Reading the interface between a nanobody and a DUF6894 protein

The surface this nanobody covers is made of a helix, the strands beside it and the loops that join them, with both nonpolar and charged side chains on show. It belongs to the target, a DUF6894 domain-containing protein from the Rhizobium/Agrobacterium group. All structures and outcomes here are model predictions, and experiments might show something different.

Target sequence: MPKFYFQLLDRDGVGATETGYEFETIEAAKAEARRVLAEMAAEGLPAAPLNMLSVELFDESRRPLAEIRLILEEIAK

Starting nanobody: QVQLVESGGGLVQAGDSLRLSCAASGRTGFMLMNGWFRQALGKEREFVAVIILIGGRIYYTDSVKGRFTISRDNAKNTVYLQMNSLKPEDTAVYYCARAYFDDSDYYYTAEEYDYWGQGTQVTVSS

A model of the two together, with the target as the first chain:
Amino acid sequence: MPKFYFQLLDRDGVGATETGYEFETIEAAKAEARRVLAEMAAEGLPAAPLNMLSVELFDESRRPLAEIRLILEEIAK
Amino acid sequence: QVQLVESGGGLVQAGDSLRLSCAASGRTGFMLMNGWFRQALGKEREFVAVIILIGGRIYYTDSVKGRFTISRDNAKNTVYLQMNSLKPEDTAVYYCARAYFDDSDYYYTAEEYDYWGQGTQVTVSS
Repeated sequence: MPKFYFQLLDRDGVGATETGYEFETIEAAKAEARRVLAEMAAEGLPAAPLNMLSVELFDESRRPLAEIRLILEEIAK
Repeated sequence: QVQLVESGGGLVQAGDSLRLSCAASGRTGFMLMNGWFRQALGKEREFVAVIILIGGRIYYTDSVKGRFTISRDNAKNTVYLQMNSLKPEDTAVYYCARAYFDDSDYYYTAEEYDYWGQGTQVTVSS
């Protein structure tokens, strides 16, 4: 099964996997990235200055494949 | 900056249950590994359980499988260890630990963890 590496970004820093995780497909790895992003948001929504949480996926050669971002905007009315 | 605080320890009888909590305070960021270790009097600190964020993987040391359950409440930034069917050999100081980085091949190694709590005593009498 192909291996993927994950990099997480929030306002407090960057967390990255040193070990590759096996998934049957890139779509399965993206689904896991979305689940991880949801867990990050449950612990704390994006905050200034970035107003963003992200999970980035990499292939076995450490090449970036996709980045999934959660962006919070407050629109005054 | 990060502070981990365990609670829920105590003196119980064999067969009883306890639930340990590990609350994190401060701006911690996300921790890829969240685990429990224990140290009995006169012994080395040993791995008990871990929950790994990626894949939601959970591992236990063999002696606690089927009796202990690790879980996480993201909204409270708290990790739990539910300990059922406690035995006298479970008597130890229990420590929670967290790591910013994972090395899922070495989840049982204390050196892989960046932050540690002060410990909570669990004593199981016959």

Residues are numbered sequentially along each chain, not by an antibody scheme. Each design makes one replacement in the nanobody and is compared with the incumbent, the best design so far.

What happens with D102G, which removes a CDR3 side chain? The binder's Asp102 rests against the target's Thr17 and Tyr21, hydrogen bonds to Tyr21 and pairs backbone to backbone with Glu18. The modelled interface is about as good as before, and the starting design stays. Glycine makes no lasting contact, so the contacts do not explain why the loss costs so little.

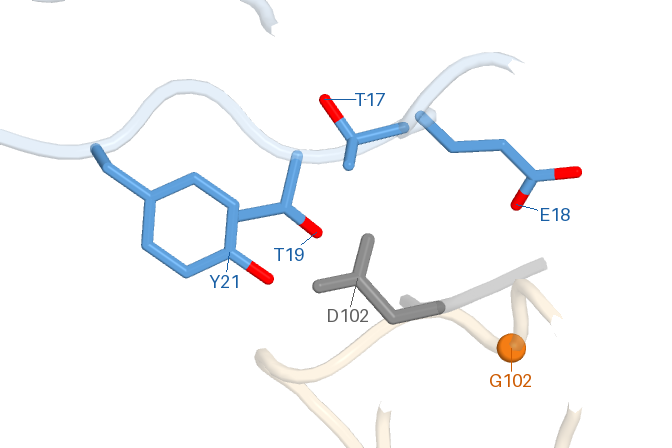
D102G near target Thr17, Glu18, Thr19 and Tyr21, with the old side chain gray, the new one orange and target residues blue. Here and below, any dashes link polar atoms that lie close in one sampled model; the description keeps to bonds found in a majority of the models.

How does L53P fare in CDR2? The binder's Leu53 lies against Val36 and Glu39 of the target helix, and its backbone hydrogen bonds to Arg35. The replacement is expected to hurt badly, and the nanobody can no longer be placed with confidence. Proline restricts the backbone and lacks an amide hydrogen, which may disturb how this loop meets the helix.

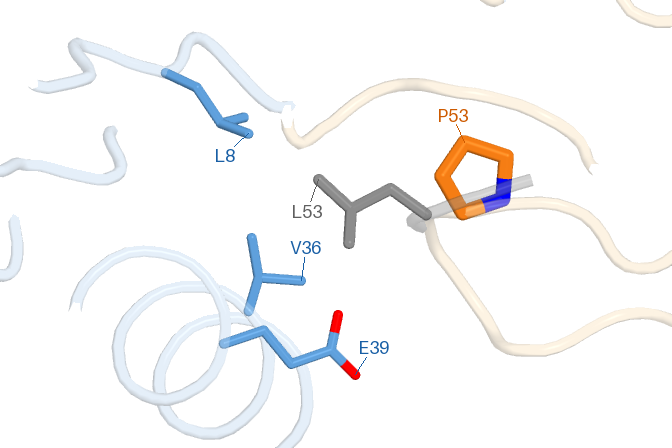
L53P with target Leu8, Val36 and Glu39.

What does L32H do in CDR1, where the binder's Leu32 touches the target's Leu8 and Ala16? The computed effect is neutral, and leucine stays. Histidine forms a hydrogen bond to target Tyr21, which may offset the nonpolar contact it gives up.

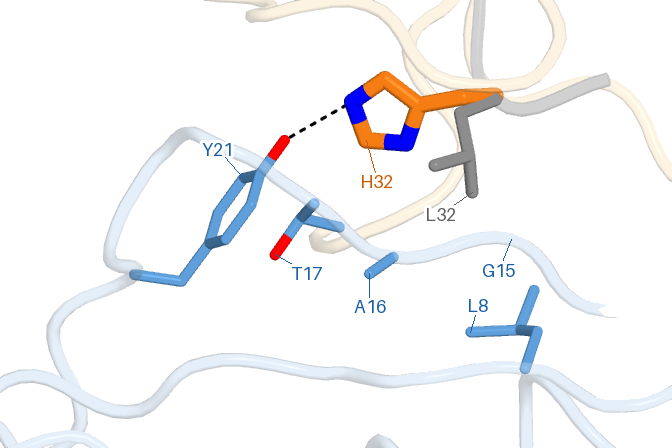
L32H among target Leu8, Gly15, Ala16, Thr17 and Tyr21.

What follows from D103N in CDR3? The binder's Asp103 hydrogen bonds to the target's Thr19 and sits close to Glu18. The modelled interface improves, and this design becomes the incumbent. Asn103 settles against Glu18, while binder Leu32 reaches target Gly15 and binder Tyr100 pairs its backbone with Ala16. The amide keeps aspartate's shape without its charge, probably relieving repulsion from Glu18.

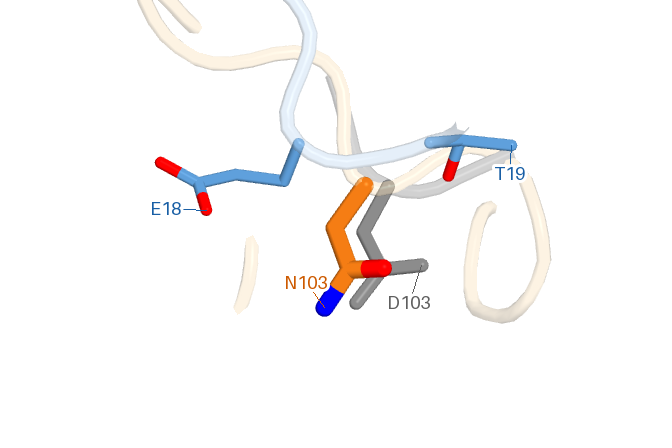
D103N beside target Glu18 and Thr19.

What comes of F101Y, which adds a hydroxyl to the CDR3 ring lying on the target's Ala16? The change is computed to be unfavorable. Tyrosine still lies on Ala16, but the binder's framework residue Asn74 loses touch with target Glu43. The hydroxyl finds no partner, though the local contacts offer little further explanation.

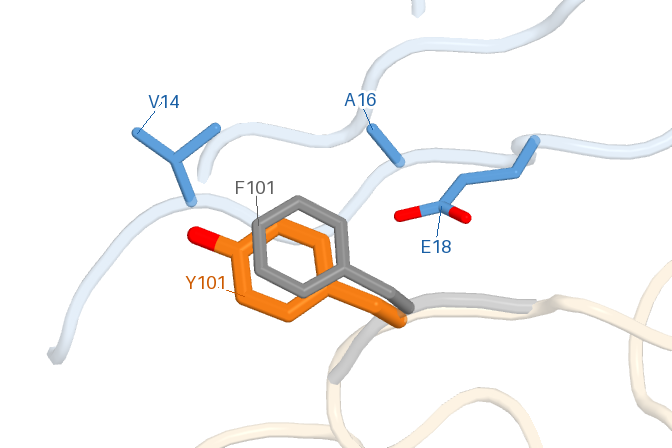
F101Y near target Val14, Ala16 and Glu18.

How does L32I, a swap between isomers, turn out? In the incumbent, binder Leu32 spreads over the target's Leu8, Gly15, Ala16 and Thr17. The replacement is expected to hurt. Isoleucine only grazes Thr17, and the backbone pairing of binder Tyr100 with Ala16 disappears, although binder Ser104 gains a hydrogen bond to Thr19. Branching nearer the backbone probably suits this patch less well.

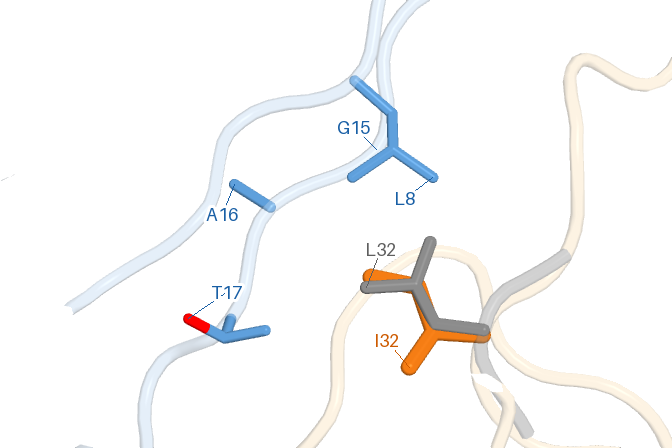
L32I with target Leu8, Gly15, Ala16 and Thr17.

What is the effect of F30H in CDR1, where the binder's Phe30 leans on the target's Leu8 and Met40? The modelled interface holds level, and the incumbent is kept. Histidine stays on Met40 and both touches and hydrogen bonds to Asp10, apparently a fair trade for the contact with Leu8.

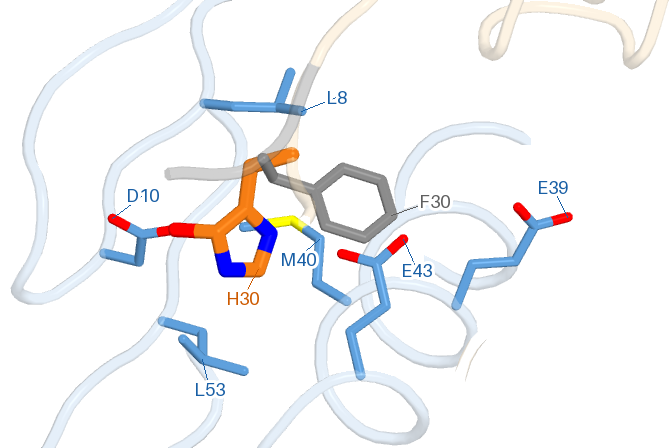
F30H among target Leu8, Asp10, Glu39, Met40, Glu43 and Leu53.

What about D102N? The binder's Asp102 now pairs its backbone with the target's Ala16, Glu18 and Thr19, rests on Thr17 and Tyr21, and hydrogen bonds to Tyr21. The modelled interface deteriorates. Asparagine holds none of these contacts steadily, and a new salt bridge from binder Arg27 to target Asp12 does not compensate. Glycine also lost its contacts here, in an earlier background and without penalty, so their loss alone is an incomplete explanation.

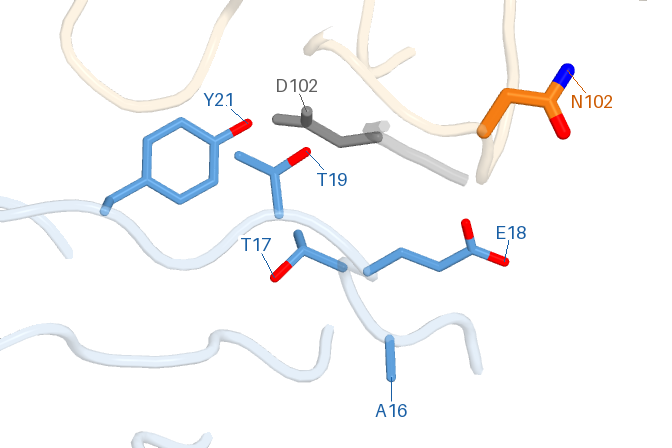
D102N with target Ala16, Thr17, Glu18, Thr19 and Tyr21.

Where does Y100S lead? The binder's Tyr100, in CDR3, meets the target through a backbone hydrogen bond with Ala16. The replacement is computed to be favorable, and the new incumbent carries Ser100 together with Asn103. Serine makes the same backbone bond, so the contacts do not account for the gain. Perhaps the loop sits more easily without a bulky ring.

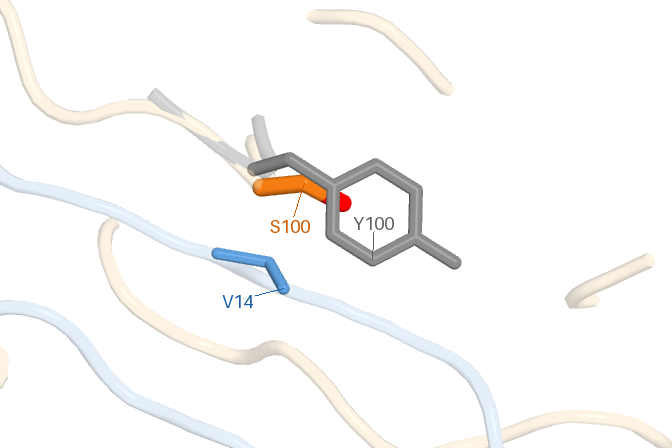
Y100S near target Val14.

How does N103L fare, given that the binder's Asn103 hydrogen bonds to the target's Thr19 in this incumbent? It is expected to hurt a great deal. Leucine touches Glu18 but cannot make that bond, and binder Leu32 comes away from target Leu8, Gly15 and Ala16. A nonpolar side chain seems ill suited to this polar loop, with effects that reach CDR1.

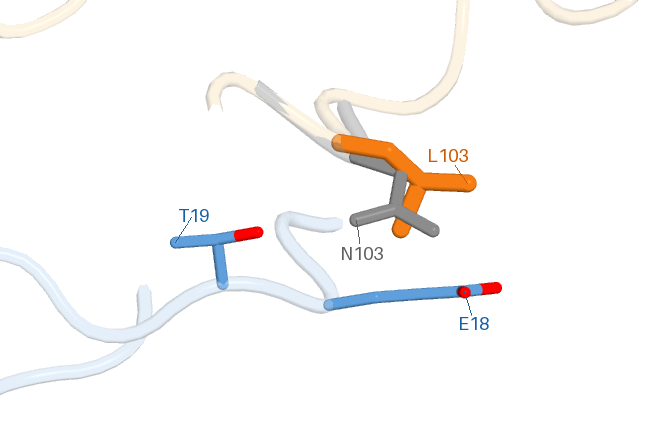
N103L beside target Glu18 and Thr19.

And what of N103S, which puts a small hydroxyl side chain in place of that same partner of Thr19? The change is computed to be unfavorable. Serine hydrogen bonds to target Glu18 instead. Taken together, the variants suggest that this position prefers a neutral polar group with asparagine's reach.

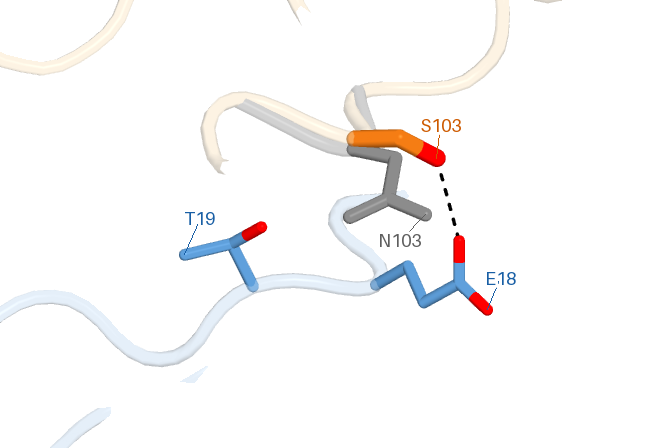
N103S beside target Glu18 and Thr19.

What does F30Y bring? The binder's Phe30 currently lies along the target's Leu8, Asp10, Val14 and Gly15. The computed outcome is essentially unchanged, so phenylalanine remains. Tyrosine keeps Leu8 and Asp10, reaches Met40 and Glu43, and hydrogen bonds to the backbone of Met40. This site appears to accommodate different rings in different ways.

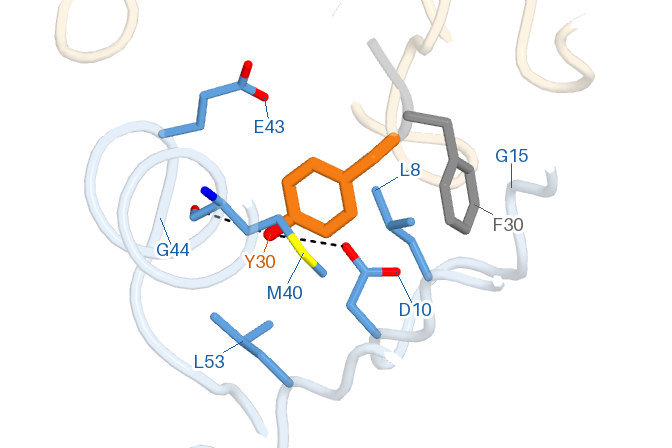
F30Y among target Leu8, Asp10, Gly15, Met40, Glu43, Gly44 and Leu53.

What happens with L32Q, which sets an amide where the binder's Leu32 covers the target's Leu8, Gly15 and Ala16? The modelled interface deteriorates. Glutamine keeps Leu8 and hydrogen bonds to the backbone of Gly15 and Ala16, but binder Ser100 loses its pairing with Ala16, and binder Asn103 its bond to Thr19. Since histidine was tolerated, the likely trouble is competition with CDR3 for the target's backbone more than polarity itself.

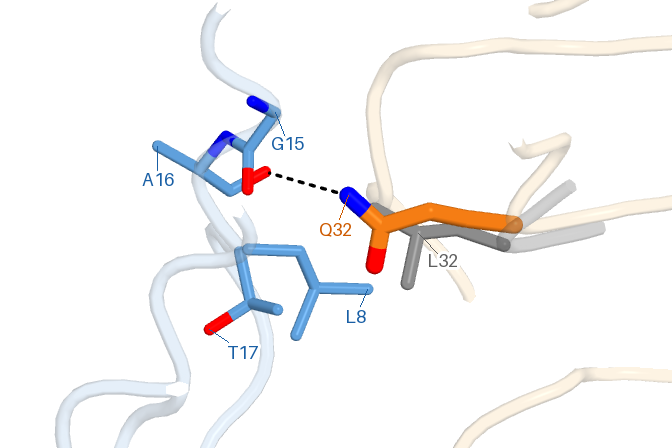
L32Q with target Leu8, Gly15, Ala16 and Thr17.

How does G29K play out in CDR1, where the backbone of the binder's Gly29 hydrogen bonds to the target's Asp12? It is expected neither to help nor to hurt, and is not carried forward. Lysine lies along Asp12 and Gly13 and bonds to the backbone of Val14, but forms no salt bridge. Binder Arg27 leaves Asp12, so gains and losses may cancel.

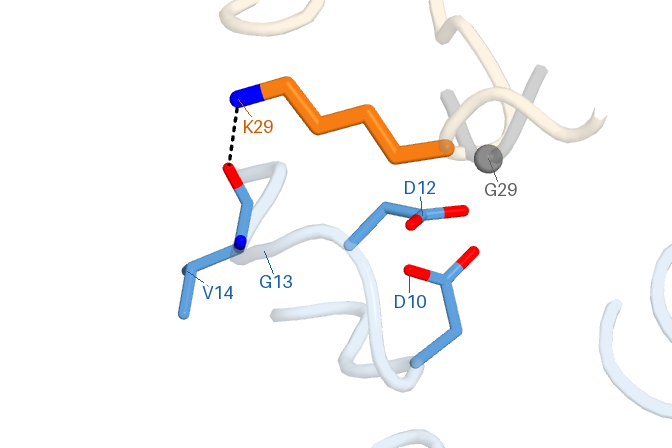
G29K near target Asp10, Asp12, Gly13 and Val14.

What results from I54M in CDR2? The binder's Ile54 nestles against the target's Phe6, Thr17 and Tyr21. The replacement is computed to be unfavorable. Methionine keeps those neighbors and adds Glu32 and Val36, so the contacts alone do not explain the decline. A longer, more flexible chain may fit less snugly than compact isoleucine.

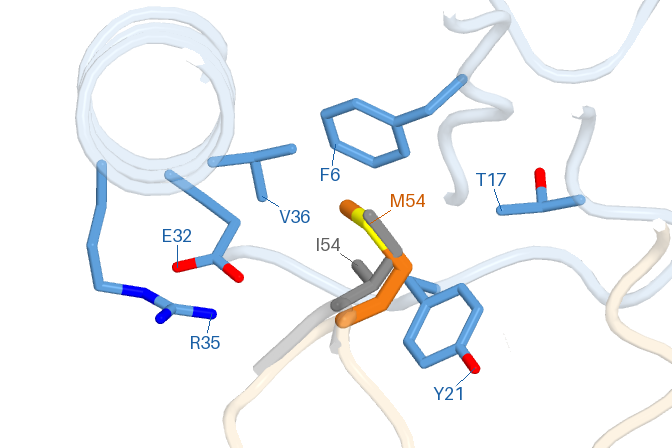
I54M among target Phe6, Thr17, Tyr21, Glu32, Arg35 and Val36.

What does I54Y do in the same spot, against the target's Phe6, Thr17 and Tyr21? The modelled interface deteriorates sharply, and no reliable binding arrangement emerges. With the methionine result, this suggests a pocket with little room for anything longer or bulkier than isoleucine.

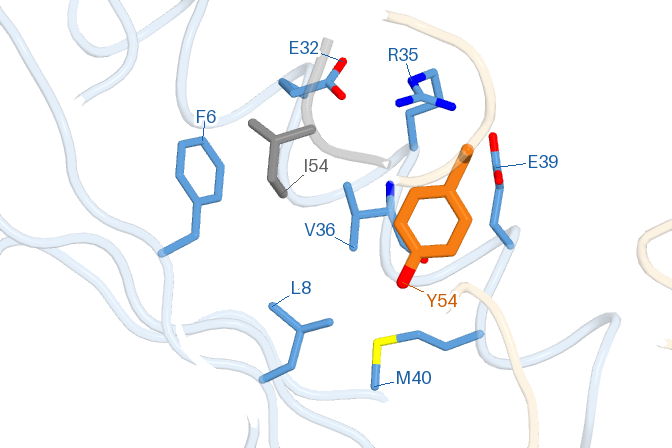
I54Y, laid onto the incumbent's pose, with target Phe6, Leu8, Glu32, Arg35, Val36, Glu39 and Met40.

How does L53E turn out? The binder's Leu53 still touches the target's Val36 and Glu39, with its backbone bonded to Arg35. The replacement is computed to be strongly unfavorable, leaving the nanobody's position uncertain. A carboxylate here would probably be repelled by Glu39 and nearby Glu43.

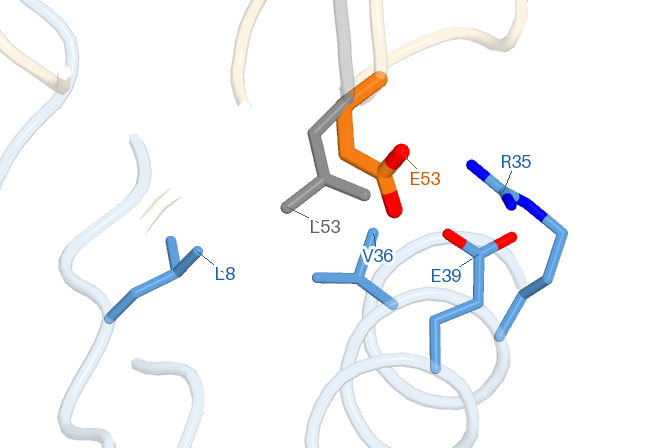
L53E with target Leu8, Arg35, Val36 and Glu39.

What comes of D105E, which lengthens a CDR3 residue that only brushes the target's Thr19? The modelled interface is much the same, and aspartate stays. Glutamate is just as loosely engaged, as seems reasonable for a position at the rim.

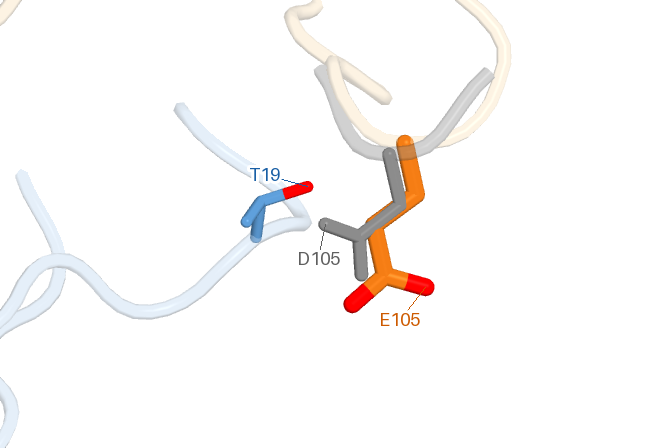
D105E near target Thr19.

What follows from L53R, which places a long basic side chain where the binder's Leu53 meets the target's Arg35, Val36 and Glu39? The modelled interface improves greatly, and this design becomes the incumbent. Arginine retains the backbone bond to Arg35 and the contact with Val36, and forms salt bridges with Glu39 and Glu43. Binder Arg27 also gains a salt bridge to target Asp10, while binder Asn74 lets go of Glu39. Arginine's stem probably stands in for leucine while its tip complements the acidic helix, consistent with the result for glutamate.

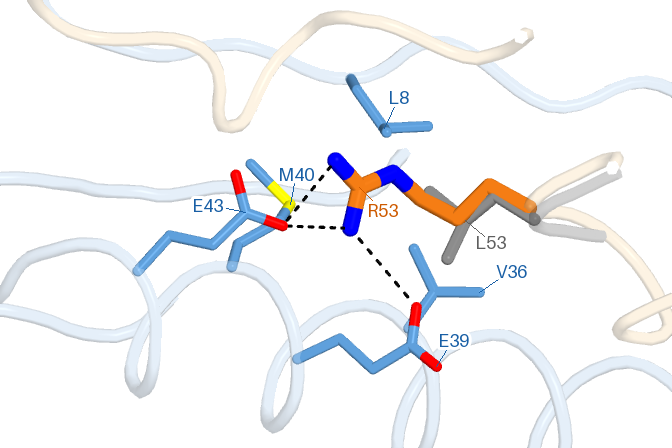
L53R with target Leu8, Val36, Glu39, Met40 and Glu43.

The best design overall carries L53R, Y100S and D103N. Its interface is modelled with confidence and is computed to be far more favorable than that of the starting nanobody.

Final nanobody: QVQLVESGGGLVQAGDSLRLSCAASGRTGFMLMNGWFRQALGKEREFVAVIIRIGGRIYYTDSVKGRFTISRDNAKNTVYLQMNSLKPEDTAVYYCARASFDNSDYYYTAEEYDYWGQGTQVTVSS

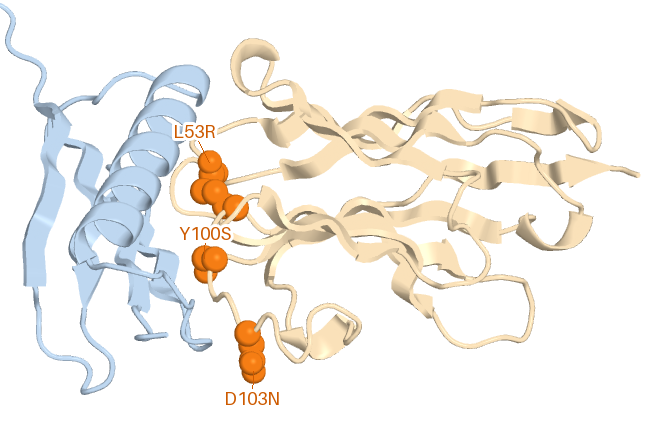
The whole final complex, with the target pale blue, the binder pale orange and side chains that differ from the start as orange spheres.

For this target, the predictions favor a binder that answers its acidic patches while fitting its nonpolar ones closely. Arginine at binder position 53 pairs with the helix's Glu39 and Glu43, supported by binder Arg72 at Glu43, while binder Arg27 meets Asp10. Binder position 54 prefers compact isoleucine against target Phe6 and Tyr21, and position 32 suits leucine over target Leu8 and Ala16, with histidine tolerated.

Along the target's Ala16 to Thr19, the predictions favor backbone pairing by CDR3, with a small serine at 100, phenylalanine at 101, aspartate at 102 (though glycine was tolerated early on) and a neutral amide at 103. Binder positions 29, 30 and 105 accepted the alternatives tried. The computed results argue against proline or an acid at 53, longer or bulkier residues at 54, isoleucine or glutamine at 32, tyrosine at 101, asparagine at 102, and an acidic, nonpolar or shorter side chain at 103.